# Side-chain replacements in a minibinder against Staphylococcus aureus HisIE

The target was the histidine biosynthesis bifunctional protein HisIE from Staphylococcus aureus: MTKYKIDFSKGLVPAILQDNQTKQVLMLGYMNQEAFDKTIEDGVVCFYSRSKQRLWTKGETSGHTQLVKDIHVDCDNDTILIDVIPNGPTCHTGSQSCFNTEVPFSVQTLAQTVQDSAQSNNEKSYTKYLLTEGIEKITKKYGEEAFEVVIEAIKGDKKAFVSEVADELYHLFVLMHALGVDFSEIEAELARRHHKRNNFKGERQNIEQW

The starting design was a helical minibinder of 92 residues: GHRELVRVLRYMRDSVEEMGRVGLDRLPEFVREVERRSAGLSEADQMIARILPGIAADELPKIFSSGESEEIKRAAVNYMRDLAQAFALYFQ

Predicted structure:
Amino acid sequence: MTKYKIDFSKGLVPAILQDNQTKQVLMLGYMNQEAFDKTIEDGVVCFYSRSKQRLWTKGETSGHTQLVKDIHVDCDNDTILIDVIPNGPTCHTGSQSCFNTEVPFSVQTLAQTVQDSAQSNNEKSYTKYLLTEGIEKITKKYGEEAFEVVIEAIKGDKKAFVSEVADELYHLFVLMHALGVDFSEIEAELARRHHKRNNFKGERQNIEQW
Amino acid sequence: GHRELVRVLRYMRDSVEEMGRVGLDRLPEFVREVERRSAGLSEADQMIARILPGIAADELPKIFSSGESEEIKRAAVNYMRDLAQAFALYFQ
Repeated sequence: MTKYKIDFSKGLVPAILQDNQTKQVLMLGYMNQEAFDKTIEDGVVCFYSRSKQRLWTKGETSGHTQLVKDIHVDCDNDTILIDVIPNGPTCHTGSQSCFNTEVPFSVQTLAQTVQDSAQSNNEKSYTKYLLTEGIEKITKKYGEEAFEVVIEAIKGDKKAFVSEVADELYHLFVLMHALGVDFSEIEAELARRHHKRNNFKGERQNIEQW
Repeated sequence: GHRELVRVLRYMRDSVEEMGRVGLDRLPEFVREVERRSAGLSEADQMIARILPGIAADELPKIFSSGESEEIKRAAVNYMRDLAQAFALYFQ
């Protein structure tokens, strides 16, 4: 017995694939009960092909399968949202998404960019240079960017302030990488503080809430 | 545990404050003197002691040579002094 309540009584149910990390909507496909059960059993997305009238595991020929990380059912039990880890491009055109969308740059994108740069073959990568120089260099650069942020804030130079904050964030993420700290650990701590939020007016030694 | 590091950090605080009054001509001397005072510290404490002088050497000349107002120059020096004090309190 499945723990999901999905109403297949009206026919095929739409299933939306969303990238687990970026939240980009990747594609829409359709499932019957058998396709859904196979998806759960195999841990990779299986659709029902209307044109071929059979089950179809996404990426079964190309190898670009969609690893299931989480499943959500809408409030009417007639639409499925699946968080996936795509193994390569989702769309047959070679695109990440069949909707021709772009992933907005975010703090998660920055974290991935630093990791990719650290592992790249580009010998001129500034990230690789910093990591090779080591923790003392990285912490100095972070402190310098923090200093520059403070100065631009005092000057009231909004454009320069934005630029220096971007530089500070970049170096912070390089420092996290050097220490083996994943950004998700920071998010977990911020989430913990958020759940304990109140309107506290007392002096505190540490910031435990926002 | 970090008593000698705290003494070096307090030297930094006082030296940066003085440079705010008299200008940056002694900035190279300041950097060298911190190194000298840090020579007996553990490797980790020497690394910590080098952070602020390194930032000062890279950033204060930029501020002082770029045509910034006296108000901005003072703010830069005051921030460096306050960082040195914050580090001293942390290790105290």

The site was a helical stretch of the target from E136 to K155, so every residue numbered 136 or higher below is the target's, and all others are the binder's. F147, V150, I151 and I154 formed a nonpolar patch beside G143, bordered by the charged E136, K140, E144, E148 and K155.

The binder met this surface with helices 3 and 4. E59, I63, A76, Y79 and M80 surrounded F147, I72 and A75 touched I154, and I55 lay over G143 and E144. Salt bridges joined R50 to E136, D58 to K140, K62 to E148 and E68 to K155.

All structures and outcomes here were computed, not measured, and these predictions would have to be confirmed by experiment. Each step was compared with the parent sequence, the best design up to that point.

## Step 1: E59→S

E59→S was slightly disfavored by the calculation and was not kept. In helix 3, E59 had rested against E144, F147 and E148, despite sharing the charge of the two glutamates. Serine removed that apparent repulsion, yet the binder could no longer be placed reliably. The longer side chain may have supplied packing that outweighed its charge.

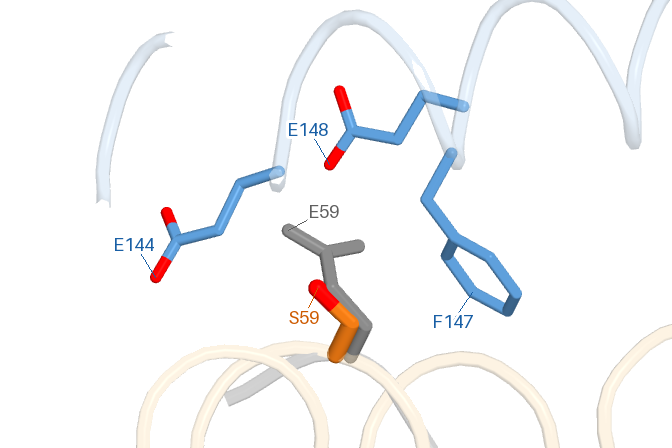
Binder E59→S with target E144, F147 and E148, showing the old side chain in gray, the new one in orange and target residues in blue. Each close-up shows one of several predicted models, with close polar atoms joined by dashes; a bond that most other predictions lack is treated as absent in the text.

## Step 2: D58→S + N78→D + Q85→N

Predicted binding was essentially unchanged by D58→S + N78→D + Q85→N, and the parent sequence stayed. D58, in helix 3, had paired with K140 while sitting near the like-charged E144. Serine gave up both interactions for a hydrogen bond to E144, plausibly an even trade. Positions 78 and 85 in helix 4 made no lasting target contact. Elsewhere, I55 reached F147 and I63 reached I151, while A76 lost F147.

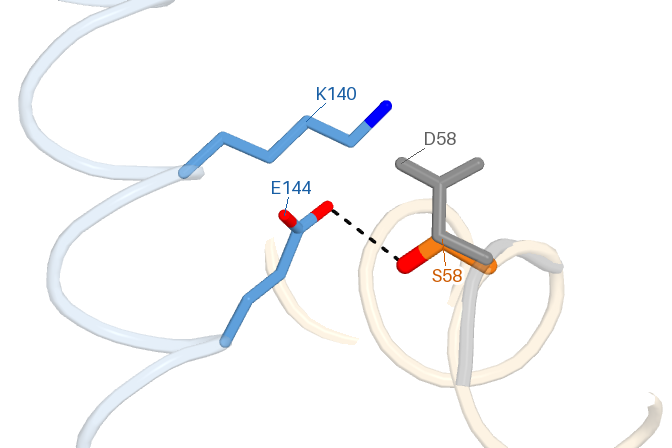
Binder D58→S with target K140 and E144.

## Step 3: L41→A + D58→S + R74→Q

L41→A + D58→S + R74→Q slightly improved predicted binding and gave the new parent sequence. S58 again exchanged the K140 salt bridge for a hydrogen bond to E144. Loop position 41 and position 74 in helix 4 stayed off the target, but I51 now met E136 and K140, and I63 met I151. Since the same serine had brought no gain in step 2, the benefit could be assigned only to the combination.

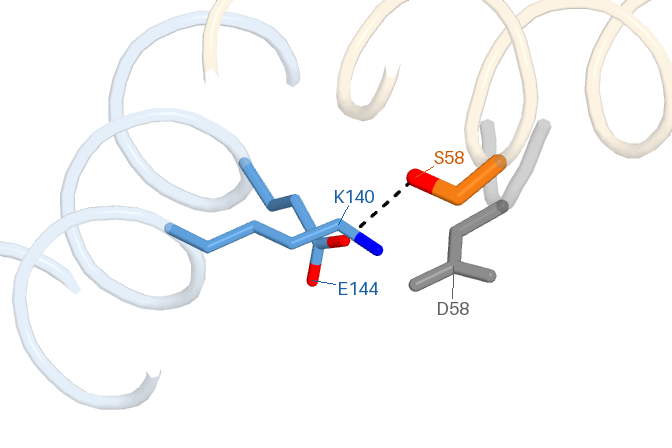
Binder D58→S beside target K140 and E144.

## Step 4: A44→L + E70→P + K73→Q

The calculation was indifferent to A44→L + E70→P + K73→Q, so the set was dropped. Neither position 44 in helix 3 nor positions 70 and 73 in helix 4 engaged the target, before or after. S58 settled closer against E144, while the contacts just gained by I51 and I63 disappeared, suggesting that those were not decisive alone.

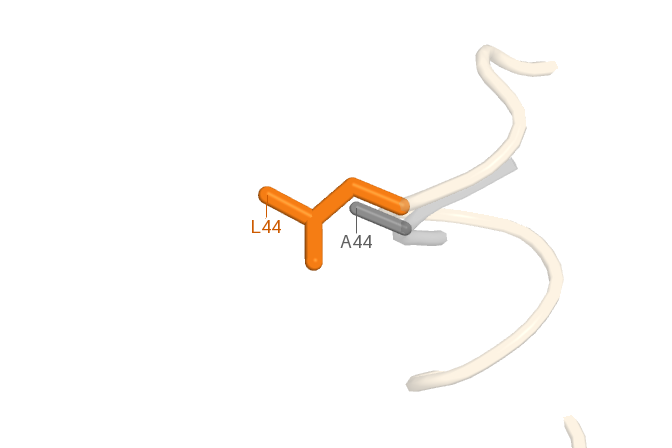
Binder A44→L, with no target residue near enough to draw.

## Step 5: I48→V + P53→S + F87→H

I48→V + P53→S + F87→H was favored by the calculation, and all three were carried forward. None contacted the target directly, but helix 3 sat differently: I51 added T139, I55 exchanged E144 for F147, and S58 rested against E144. Proline within a helix interrupts backbone hydrogen bonding, so removing P53 may have let helix 3 fit better. Its effect was never separated from trimming I48 in the same helix or making position 87 in helix 4 more polar.

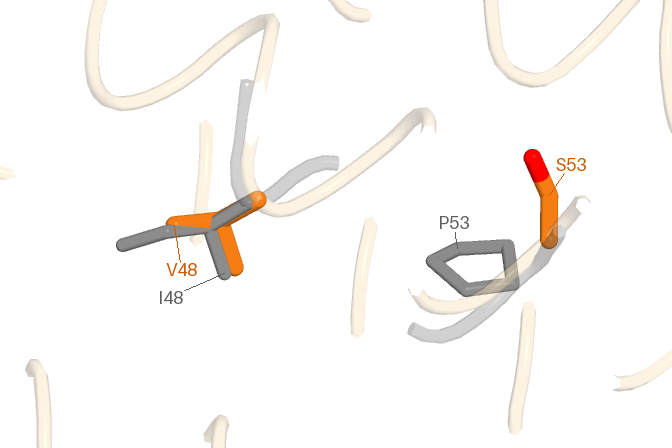
Binder I48→V and P53→S, with no target residue within drawing range.

## Step 6: S58→N

With S58→N, predicted binding stayed about the same, and serine was retained. Asparagine, another small neutral hydrogen-bond donor, reproduced both the bond to E144 and the close contact with it. Elsewhere, I72 gained I154, while I51 lost T139 and I63 lost F147.

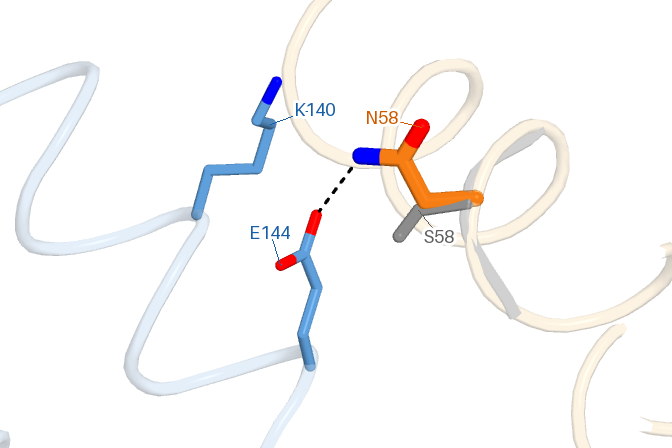
Binder S58→N with target K140 and E144.

## Step 7: E59→K + A75→M + A76→L

Predicted binding was greatly reduced by E59→K + A75→M + A76→L, which was discarded. E59 had lain across E144, F147 and E148, while A75 and A76 in helix 4 had touched I154 and F147, respectively. The variant had no dependable docking arrangement from which to read new contacts. Lysine looked complementary to the target glutamates, but it may have fitted poorly, or the larger helix 4 side chains may have crowded the nonpolar patch.

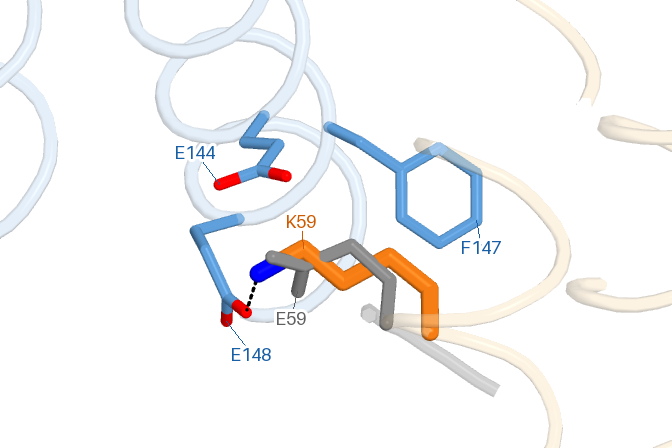
Binder E59→K with target E144, F147 and E148.

## Step 8: E70→P + N78→D + Q85→N

The calculation slightly favored E70→P + N78→D + Q85→N, and these joined the parent sequence. All lay in helix 4 without persistent target contacts, and the only interface change was looser packing of S58 against E144. Proline is often tolerated near the start of a helix and might have steadied this one. However, each replacement had already appeared in a neutral set, and the contacts did not explain the gain.

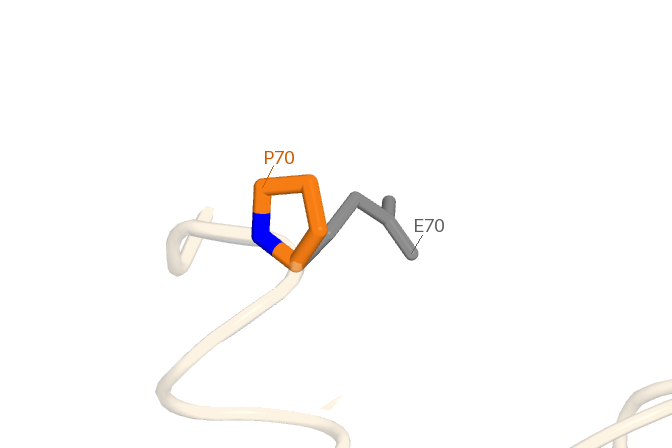
Binder E70→P, with no target residue close enough to show.

## Step 9: I51→E + E59→Y + I63→L

I51→E + E59→Y + I63→L was strongly disfavored by the calculation and went no further. All three altered the binding face of helix 3, where I51 had touched E136, T139 and K140, E59 had spanned E144, F147 and E148, and I63 had covered F147 and I151. The new placement was too uncertain to interpret. An added negative charge near E136, a bulky ring at 59 or altered branching at 63 could each have contributed.

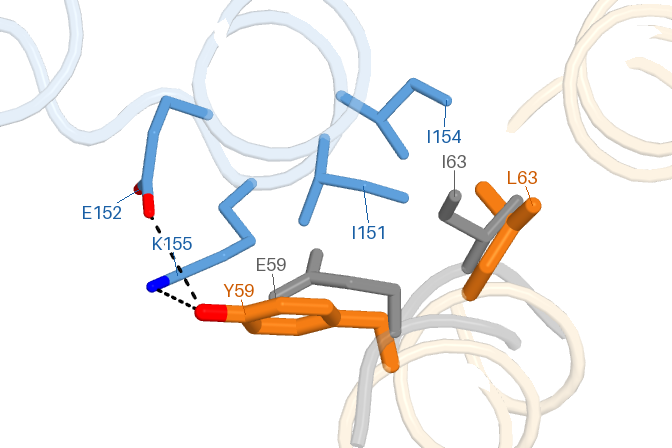
Binder E59→Y and I63→L with target I151, E152, I154 and K155, the old binder superimposed on the new pose.

## Step 10: G1→D + A76→I + Y79→A

G1→D + A76→I + Y79→A sharply reduced predicted binding, leaving the parent sequence in place. Position 1 remained clear of the target. Isoleucine at 76 kept F147 and extended to I151 and I154, whereas alanine at 79 only grazed the patch where tyrosine had covered F147 and V150. I55 and I63 also lost F147, although L83 gained it. Removing the aromatic ring probably left a gap, and bulk at 76 may have displaced its neighbors.

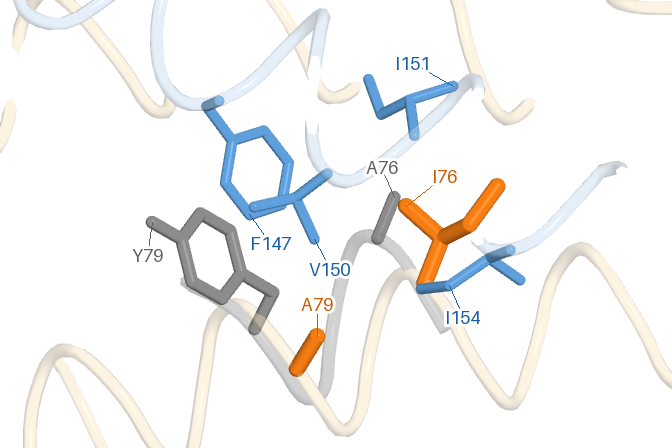
Binder A76→I and Y79→A with target F147, V150, I151 and I154.

## Step 11: A44→L

On its own, A44→L made no appreciable difference to predicted binding and was not adopted. Neither side chain reached the target from this part of helix 3, so the extra nonpolar surface had no partner across the interface. S58 regained its close fit against E144 without evident benefit.

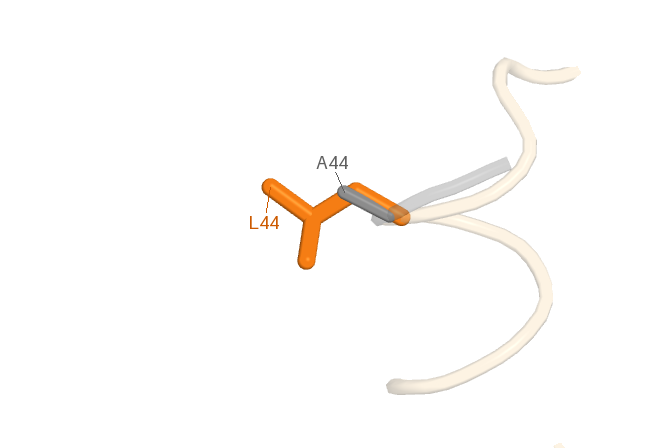
Binder A44→L, with the target too distant to draw.

## Step 12: I51→Q + E59→N + A76→Y

The calculation heavily disfavored I51→Q + E59→N + A76→Y, and the parent sequence stood. I51 had lain against E136, T139 and K140, and both E59 and A76 had bordered F147. No reliable binding geometry emerged afterward. Tyrosine may have been too large for the space at 76, but the shorter side chain at 59 and the polar one at 51 were also possible causes.

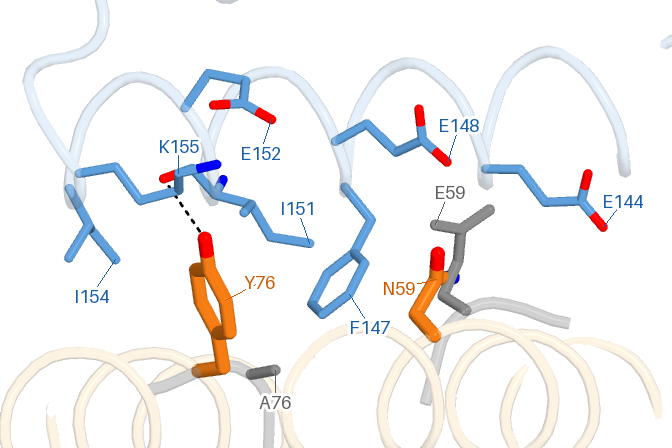
Binder E59→N and A76→Y with target E144, F147, E148, I151, E152, I154 and K155.

## Step 13: R50→K + I63→W + Y79→W

Predicted binding fell steeply with R50→K + I63→W + Y79→W, and none was kept. K50 preserved the salt bridge to E136, W79 still covered F147 and V150, and W63 added E148 and E152 to the existing F147 and I151 contacts. Farther along helix 3, however, I51 lost E136, T139 and K140. The large indole rings may have propped the binder away from that end of the site despite the broader local contact.

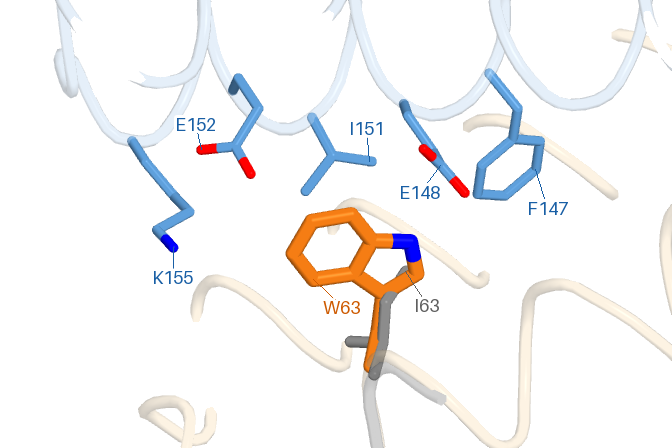
Binder I63→W with target F147, E148, I151, E152 and K155.

## Step 14: M12→I + A44→R + S58→D

M12→I + A44→R + S58→D left predicted binding about level and was set aside. Position 12 in helix 1 and position 44 stayed outside the interface. Aspartate at 58 traded the hydrogen bond to E144 for the original K140 salt bridge, bringing back the like charge beside E144. I55 regained E144, while I63 lost F147 and I151. As in step 2, the two options at 58 appeared comparable.

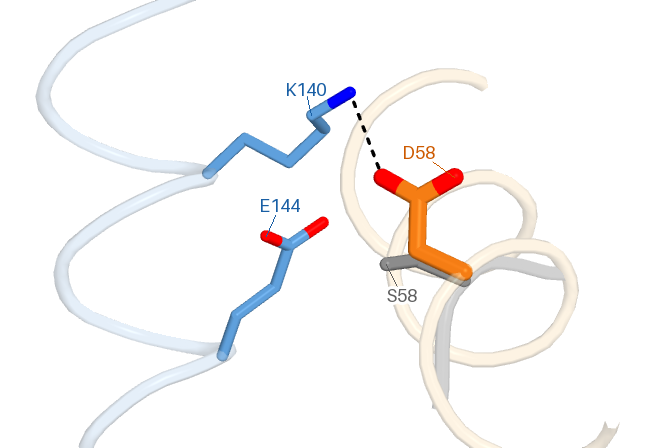
Binder S58→D with target K140 and E144.

## Step 15: E59→R

E59→R reduced predicted binding, so glutamate stayed. Arginine still touched E144, F147 and E148 and formed salt bridges with both glutamates. It also brought positive charge near K141, however, while I55 and I63 lost F147 and I51 lost K140. The new charge pairs apparently did not repay that repulsion and the disturbed packing along helix 3.

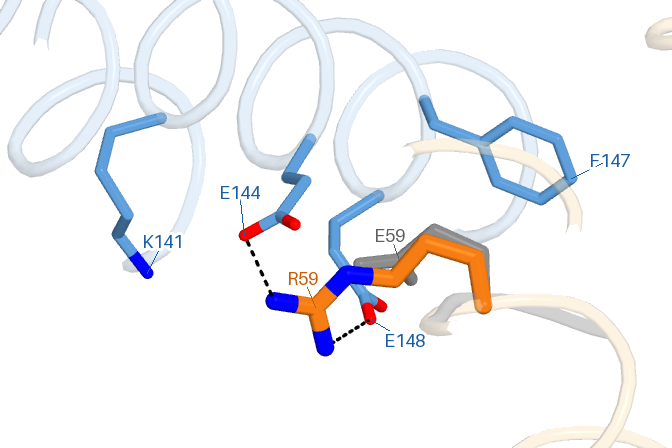
Binder E59→R with target K141, E144, F147 and E148.

## Step 16: L27→M

A slight improvement in predicted binding followed L27→M, which entered the parent sequence. Position 27 lay in helix 2, where neither side chain engaged the target. The only interface change was that I63 lost I151, which did not explain the gain. An indirect effect through the binder's own packing was possible.

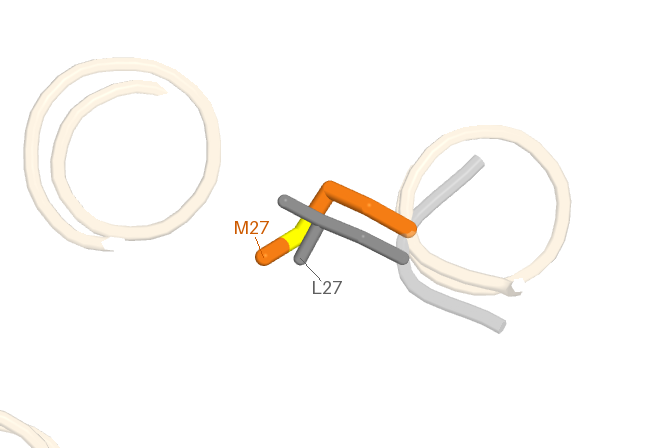
Binder L27→M, with no target residue near enough to include.

## Step 17: A39→E

A39→E was neither favored nor disfavored by the calculation and was not retained. This helix 2 position had no stable target contact with either side chain, so the added charge found no partner there. I63 recovered I151 and I72 recovered I154, with no clear predicted advantage.

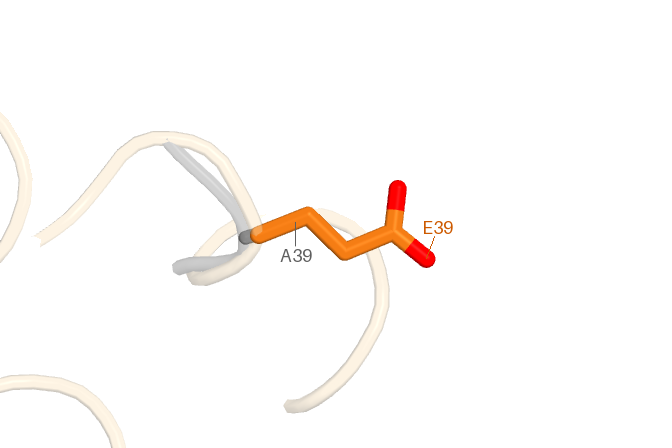
Binder A39→E, with no target residue in drawing range.

## The best design and what the target wanted

The best design came from step 16: GHRELVRVLRYMRDSVEEMGRVGLDRMPEFVREVERRSAGASEADQMVARILSGIAASELPKIFSSGESPEIKQAAVDYMRDLANAHALYFQ

It carried L27→M + L41→A + I48→V + P53→S + D58→S + E70→P + R74→Q + N78→D + Q85→N + F87→H. Predicted binding was greatly improved over the start, although the modelled interface was only moderately certain. Of these positions, only 58 touched the target, suggesting that much of the gain came from how the binder presented its existing contacts.

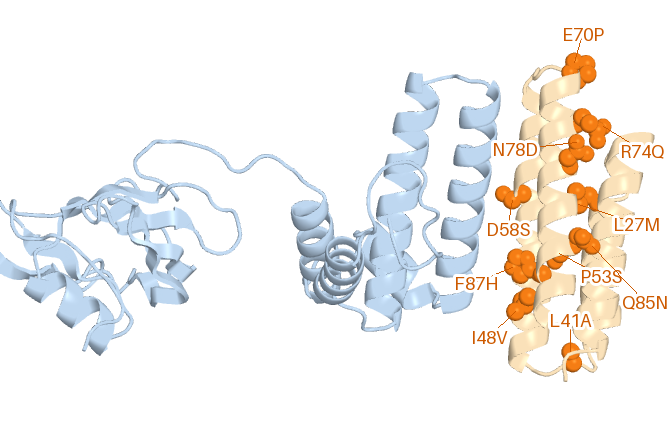
The whole final complex, with the target in pale blue, the binder in pale orange and side chains that differ from the start as orange spheres.

The predictions favored a snug, largely nonpolar surround for target F147, made of binder I55, I63, a small A76, an aromatic Y79 and M80. Y79 also covered V150, A75 met I154, and M47 and I51 supplied nonpolar packing at the E136 end. Around these, the favored designs kept positive R50 and K62 opposite E136 and E148, and negative E68 opposite K155. Position 58 accepted a small polar side chain, whether serine, asparagine or aspartate.

At 59, the predictions preferred glutamate despite its acidic neighbors, with serine and arginine each disfavored alone. They also argued against enlarging A76, replacing I51 with a polar residue, cutting back Y79 or placing tryptophans at 63 and 79, although those warnings came only from combined replacements. Overall, they favored preserving the fit around F147 and adjusting the residues behind the binding face.